# Designing a minibinder against an EAL domain-containing protein

The target is an EAL domain-containing protein from Enterobacteriaceae.

Target sequence: MKTALMSHLTHGLHNEIEHYRLEPFIDLTCNHIVGYEVLSQLKHHVDTEQWFNRLSGRQQIDLLLEQIKCVHESMAVTCFYNLSVMGFIYLTGVDIERIAAFNHIALEISDSSLLKEMDRKEQYIVFKNARRLQIRGVKIWVDDFCLDDLISLPLYQEKFDGIKIDRKDMRSSHLGEMIDIIKRIVGDIPILIEGVESENDLVKGMRCGANLAQGYYWNDNNLKKNISEIITQNLHEIPS

Starting binder: RLDDALEFAQRLLRRFRRYRRRRDDDDDDDDDDDDDDDDDARYFWLGLGGFSDDVIEAYFEFVLRVLRDELRRER

Co-folded model of the target and the binder:
């Protein structure tokens, strides 16, 4: 059931949003769904990337707060919400209080590759606001990490609670080495691989040391079948 | 993209090696400071301050190897 579908239709700020949808991610060690990414499904004619790129930092914060309001009260597991670096810069103390009023919130920095290029003062503000959220129990993740970002790892030390590896580089022959160096430089934080679409992708991710995964392998039809088989084979509890 | 990332990593490694030489040589200081390329190198350097010089160099060499391998595959 998608109870979030009903509430976002009334927002003039986000007239092009059709509904919110949830994408599950699987903990590879226990083969259970352990969280969801909250995404805005836009109307047919809208280019999603361009639409998000046009939002101001304030507009992204307002969208985030609306997503949490609509979705999070009905969720008992971690939900991941997207926010750009400009969104992090414009966070106020009131915004942080409103986000942190909920348990099990994670935020993904949707354009984290900008961190190495941005102005030093603005970069400091991003990390400061991320830390203010982390102190309150909010998890902060890097989204879309790819091979080009390996050189950014020193900036990431002690800044983030997890890293999502982009679907393109999940398929790289360097995936295992990438995960190893991330853990050596940044620390032993959770690694999620995106774009898992086959059992071969799943096995590769597990062998290379990924902790979590997302992808079409777990769409609605495959999800029911695959989760039943996984649970039968591996009787593990969902981590808290 | 990969070309830019490779060039950036090479610049940072050269800066690290130059910093290490200045620190270890204890030469008189006259400073013919190069104006190093500036802010981005300094930001990354500070993030590596908890590691030994050998680990830092090994990290840069690994990054360069991975980027070179991926660049060859795209050609």
């Amino acid at each position: 059931m998608k109870t979030a579908l009903m509430s976002h239709l009334t927002h003039g700020l986000h007239n092009e949003i059709e509904h919110y949808r949830l994408e599950p991610f699987i903990d590879l060690t226990c083969n259970h769904i352990v969280g969801y990414e909250v995404l805005s499904q836009l109307k047919h004619h809208v280019d999603t990337e361009q639409w998000f790129n046009r939002l101001s930092g304030r507009q992204q914060i307002d969208l985030l707060l609306e997503q949490i309001k609509c979705v999070h009260e009905s969720m008992a597991v971690t939900c991941f919400y997207n926010l750009s670096v400009m969104g992090f810069i414009y966070l106020t103390g009131v915004d942080i209080e409103r986000i942190a009023a909920f348990n099990h919130i994670a935020l993904e920095i949707s354009d984290s590759s900008l961190l190495k290029e941005m102005d030093r003062k603005e970069q400091y503000i991003v990390f400061k606001n991320a830390r203010r959220l982390q102190i309150r129990g909010v998890k902060i993740w890097v989204d879309d990490f790819c091979l080009d970002d390996l050189i950014s790892l020193p900036l990431y030390q002690e800044k983030f609670d997890g890293i999502k590896i982009d679907r393109k580089d999940m398929r790289s022959s360097h995936l295992g080495e990438m995960i190893d160096i991330i853990k050596r430089i940044v620390g032993d934080i959770p690694i999620l691989i995106e774009g898992v679409e086959s059992e071969n992708d799943l096995v590769k991710g597990m062998r290379c040391g990924a902790n979590l995964a997302q992808g079409y392998y777990w769409n609605d039809n495959n999800l029911k079948k695959n989760i039943s088989e996984i649970i039968t084979q591996n009787l593990h509890e969902i981590p808290s | 993209r990969l070309d830019d990332a490779l060039e950036f990593a090479q610049r940072l490694l050269r800066r690290f090696r130059r910093y290490r030489r200045r620190r270890d040589d204890d030469d008189d200081d006259d400073d013919d400071d190069d104006d190093d390329d500036d802010d981005d190198a300094r930001y990354f350097w500070l993030g590596l301050g908890g590691f030994s010089d050998d680990v830092i160099e090994a990290y840069f060499e690994f990054v360069l190897r991975v980027l070179r391998d991926e660049l060859r595959r795209e050609r």

All structures and effects on binding described here are computed predictions, not measurements.

## Helix 3 and the target's L147–P154 stretch

What do L48A in binder helix 2 and E70R in helix 3 do to the starting design?

Predicted affinity stays about the same, so neither mutation is kept. R70 forms a salt bridge with target D148, but gives up the glutamate's hydrogen bond to target S172 and its contacts with L147 and H174. The short A48 no longer covers target P154. The gains and losses may cancel.

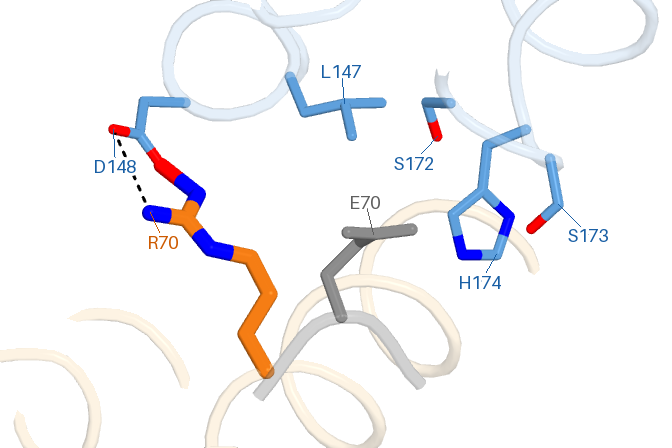
E70R near target L147, D148, S172 and H174, with the old side chain gray, the new one orange and target residues blue. In every panel, a dashed line is a polar contact in that particular model; the description keeps to bonds found in a majority of the models.

How does a candidate with Y59N and R65M, both in helix 3, fare?

It is predicted to bind more weakly and is set aside. Binder Y59 hydrogen-bonds to the backbone of target L150 and I151 while nestling among I151, L153, P154, I181 and I185. In a changed pose, the smaller asparagine reaches only I151 and P154. R65M also removes a salt bridge to target E177, so either loss could be responsible.

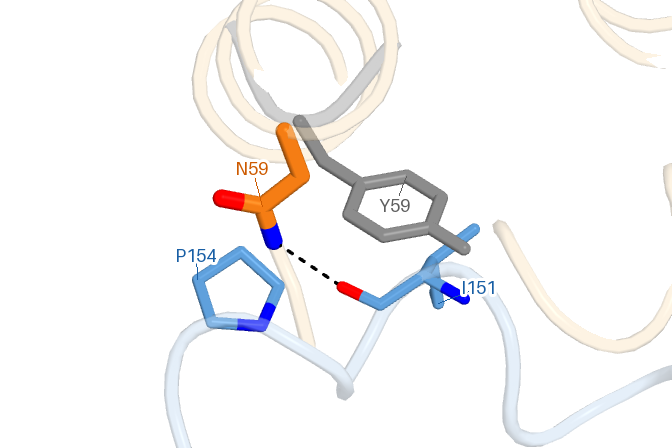
Y59N beside target I151 and P154, with the old binder laid onto the new pose.

What follows from L46E in helix 2 and L67Y in helix 3?

Predicted affinity rises, and this candidate becomes the best design so far. Where binder L67 only grazes target L147, Y67 hydrogen-bonds to the backbone of target L147, D148 and I151 and lies against D148, L150 and I151. Binder E46 merely brushes target Q157. The tyrosine, supplying both a ring and a hydroxyl, is the likelier contributor, though the pair is not tested separately.

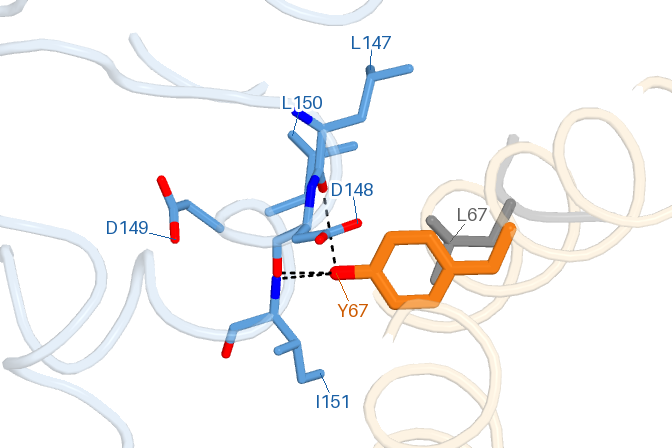
L67Y alongside target residues L147 to I151.

## Helices 2 and 3 across the site

What if binder D39 and Y43 in helix 2 both become serine, as D39S and Y43S?

These mutations are predicted to impair binding and are dropped. S43 gains a hydrogen bond to target R120 but loses the ring's contact with target L155, and S39 loses a faint contact with R120. A small polar group may be poor compensation for a broad aromatic surface.

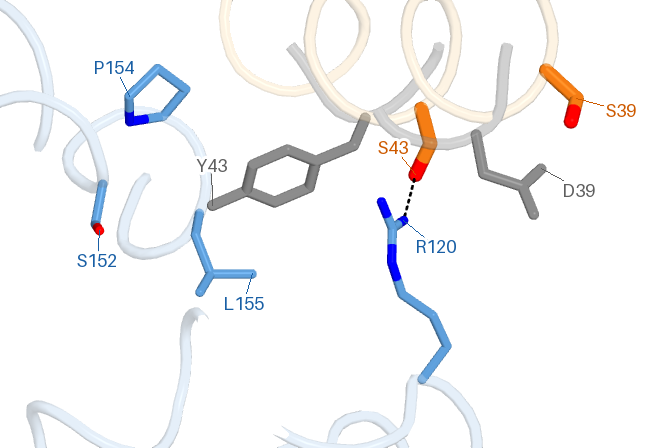
Y43S and D39S with target R120, S152, P154 and L155.

How does the design respond to Y43Q with Y67F?

Predicted affinity falls, so both tyrosines stay. F67 still rests on target D148 and I151, but without a hydroxyl it cannot make the backbone hydrogen bonds. Q43 only skims target Q123 and L155. The result fits a useful role for the Y67 hydroxyl, although losing the ring at binder position 43 may also matter.

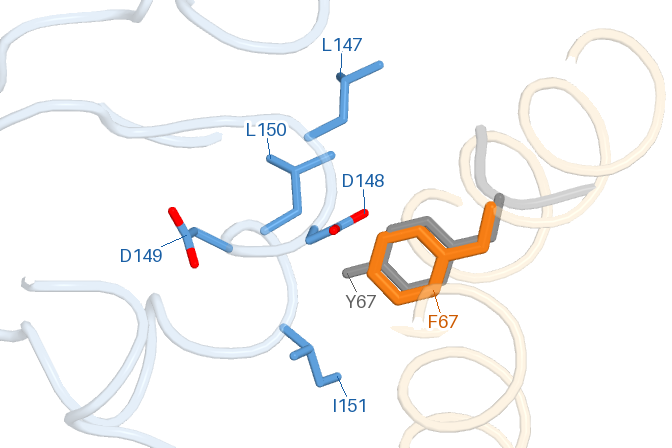
Y67F next to target residues L147 to I151.

What happens with G47A in helix 2 and V55P in helix 3?

The candidate is predicted to bind far more weakly and is discarded. The contacts do not explain this: A47 sits more closely against target P154, and binder position 55 has no stable target contact before or after. Proline lacks the backbone NH used in helical hydrogen bonds, so it may disturb helix 3.

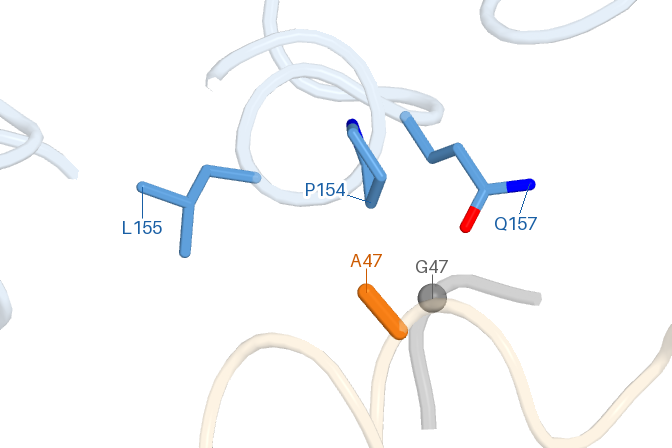
G47A near target P154, L155 and Q157.

## Helix 1 and the contacts of helix 3

What is the effect of L2Y in helix 1 together with Y59K?

Predicted affinity falls sharply, and neither mutation is retained. The binder cannot be placed reliably, so its new contacts are unknown. In the best design so far, L2 touches target D148 and Y59 occupies a largely nonpolar patch. A charged lysine would plausibly be costly to bury there.

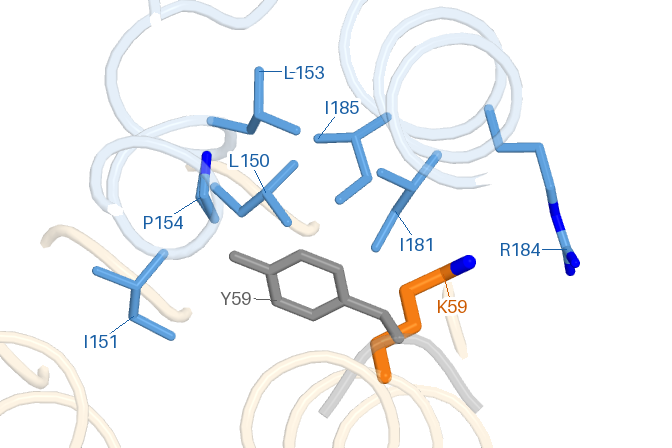
Y59K with target L150, I151, L153, P154, I181 and I185.

And if L2Y is paired with D69S in helix 3?

This candidate is predicted to bind more weakly, leaving the best design so far unchanged. Y2 reaches target L147 as well as D148, but S69 hardly meets target H174, and binder Y67 loses contact with target L150. The drop is smaller than with L2Y and Y59K, which suggests that the lysine adds a cost of its own.

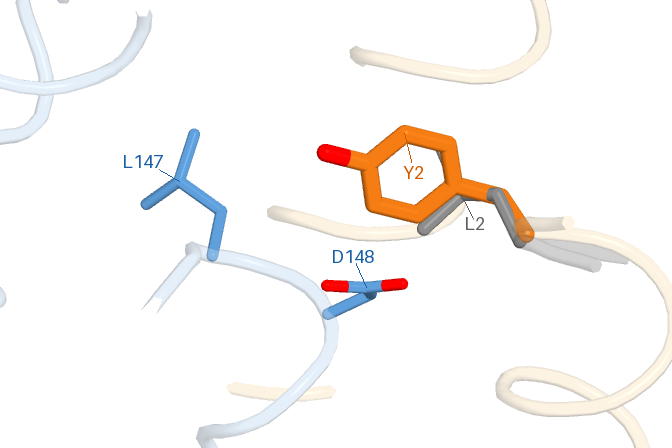
L2Y beside target L147 and D148.

Where do L48M and Y59I lead?

They are predicted to impair binding severely and are not kept. No dependable pose emerges. Isoleucine is nonpolar, but has neither the tyrosine's reach nor its hydroxyl for bonding to the target backbone. Asparagine, lysine and isoleucine at binder position 59 all accompany losses, pointing to a need for tyrosine, although each comes with a second mutation.

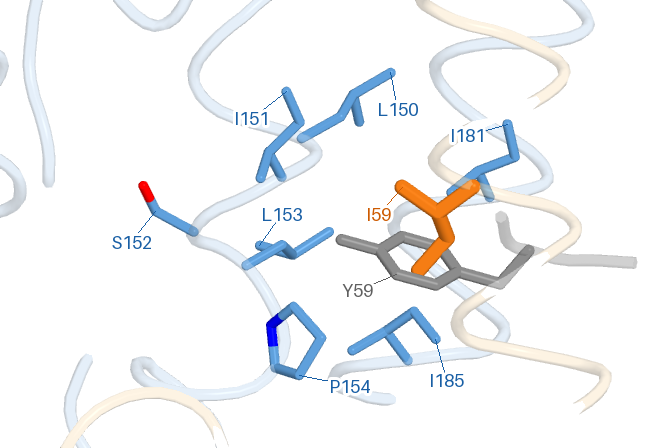
Y59I with target L150, I151, P154, I181 and I185.

What do L2K and A9W, both in helix 1, bring?

Predicted affinity falls steeply, and the pair is dropped. K2 loses the contact with target D148. W9 touches target I151, as the alanine does, but the pose shifts: binder L12 and F60 leave I151, and Y59 loses its hydrogen bond to that residue's backbone. Tryptophan may be too bulky for this spot.

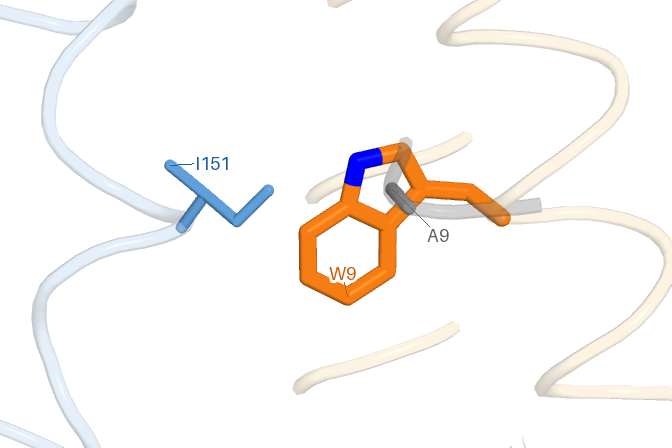
A9W next to target I151.

How do A5Y in helix 1 and E74R in helix 3 affect the design?

The candidate is predicted to bind more tightly and becomes the best design so far. Binder A5 scarcely reaches target D148, whereas Y5 spreads over target K116, E117, D148 and I151 and hydrogen-bonds to E117. Binder E74 has no lasting target contact, while the oppositely charged R74 forms a salt bridge with D148.

Elsewhere, binder D40 gains a salt bridge to target R120 and binder F51 meets target Q157, while binder A9, L12 and F60 draw back from I151. Either mutation, or both, could account for the gain.

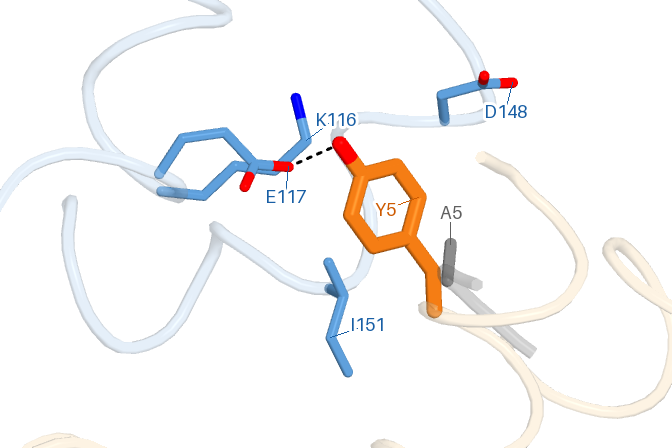
A5Y among target K116, E117, D148 and I151.

## The loops and neighbouring helices

What comes of D36R in a binder loop and R72A in helix 3?

Predicted affinity is essentially unchanged, and neither is adopted. These positions make no consistent contact with the target before or after, which probably explains why changing their charges matters so little.

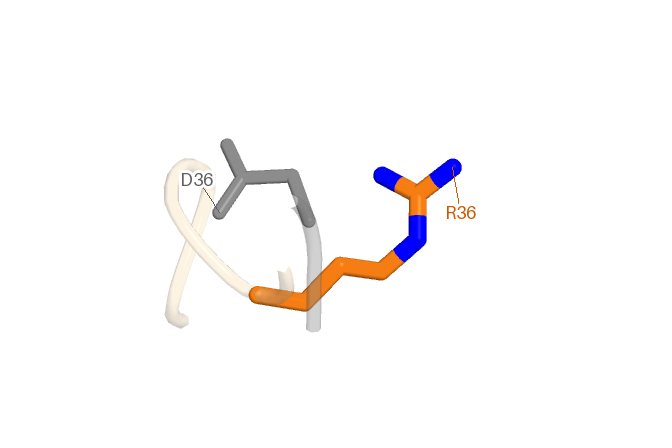
D36R, with no target residue close enough to be drawn.

What about G49M in a loop with F62T in helix 3?

The candidate is predicted to bind about as tightly and is not carried forward. M49 stays clear of the target. F62 spans target L150, E177, M178 and I181, while T62 retains only I181. The contacts do not explain why losing so much surface has so little effect.

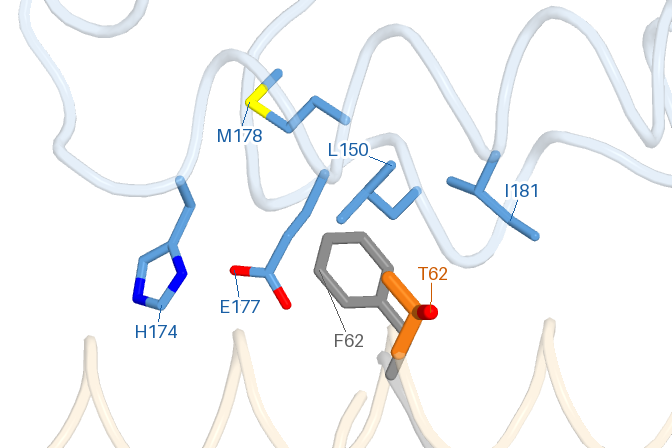
F62T near target L150, E177, M178 and I181.

How does the binder fare with two tryptophans, Y43W and V55W?

Predicted affinity holds level, so the best design so far stands. W55 leans on target R184 and I185, which the valine only grazes, and W43 contacts target L155 in place of R120. Meanwhile, binder D40 loses its salt bridge and Y59 its hydrogen bond to target I151. The added surface may just offset these losses.

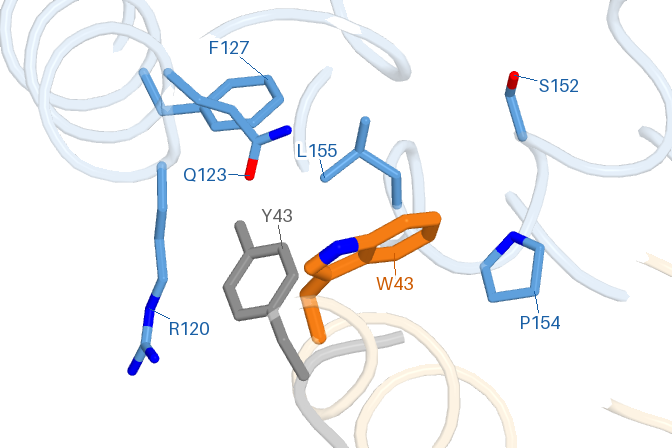
Y43W with target R120, Q123, P154 and L155.

What happens when G47A is combined with V66A in helix 3?

There is little change in predicted affinity, and the pair is left out. A47 meets target P154, and its backbone hydrogen-bonds to target Q157. A66 keeps target L147 and H174 but loses L150. Since G47A is tolerated here, V55P is the likelier cause of the earlier steep fall, though the surrounding design differs.

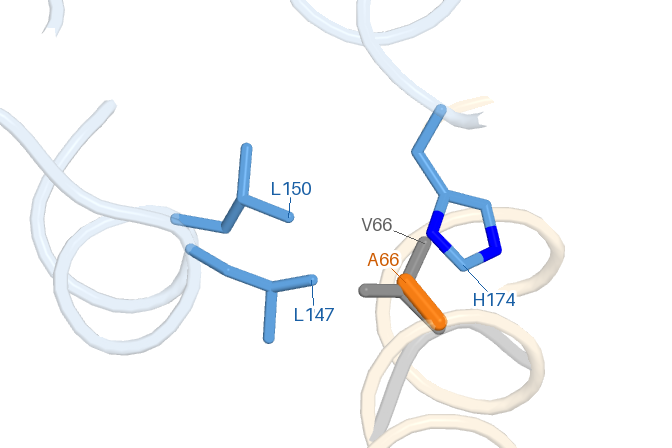
V66A beside target L147, L150 and H174.

What do D39E and F44V do in helix 2?

Binding is predicted to remain much the same, and neither mutation is kept. E39 loses the backbone hydrogen bond to target R120. The smaller V44 still touches target P154 but no longer I151. These particular contacts appear dispensable in this design.

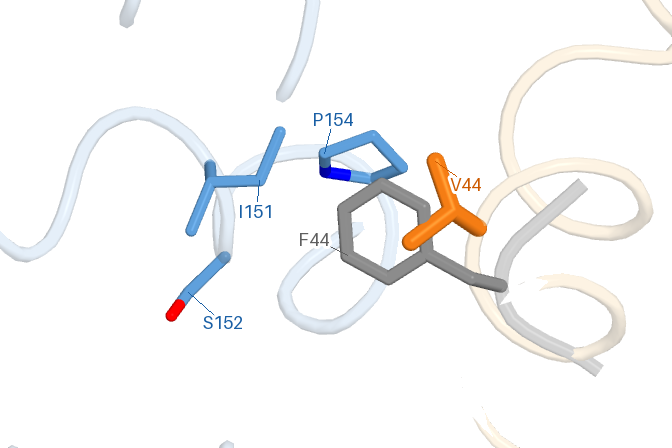
F44V near target I151, S152 and P154.

How does V66A fare alongside L12V in helix 1?

Predicted affinity hardly moves, and the candidate is not adopted. V12 gives up only a marginal contact with target I151, while A66 retains target H174 but loses L147 and L150. Both candidates with V66A come out level, suggesting that the valine's extra bulk is not essential.

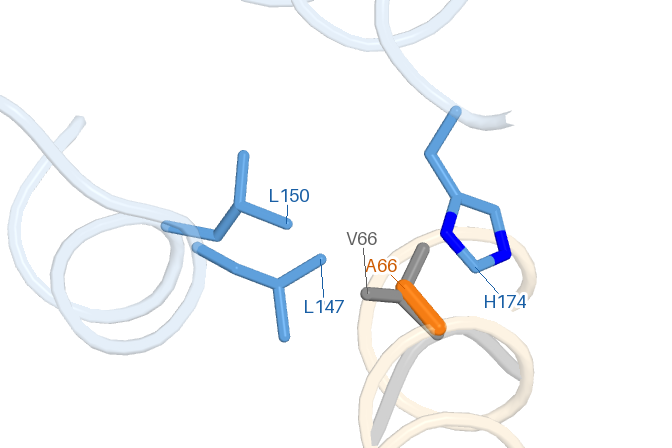
V66A with target L147, L150 and H174.

## The interface as a whole

The best design overall carries A5Y, L46E, L67Y and E74R. It is predicted to bind far more tightly than the start, and its interface is modelled with confidence.

Final binder: RLDDYLEFAQRLLRRFRRYRRRRDDDDDDDDDDDDDDDDDARYFWEGLGGFSDDVIEAYFEFVLRVYRDELRRRR

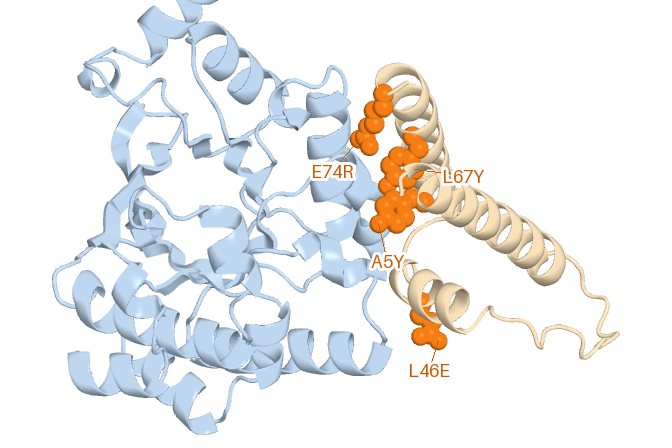
The whole final complex, with the target pale blue, the binder pale orange and side chains that differ from the start as orange spheres.

The predictions favor tyrosines at binder positions 59 and 67, where the rings cover target side chains and the hydroxyls can reach the target backbone between L147 and I151. They also favor, as a pair, a tyrosine at position 5 reaching target K116 and E117 and an arginine at position 74 facing target D148. A large aromatic residue seems preferable at binder position 43, whereas positions 12, 44, 62 and 66 tolerate smaller side chains in the combinations tried.

Because the mutations come in pairs, the cautions are inferences. The predictions argue against replacing binder Y59 or L2, removing the Y67 hydroxyl, or placing a smaller polar residue at position 43, a bulky one at position 9 or a proline at position 55.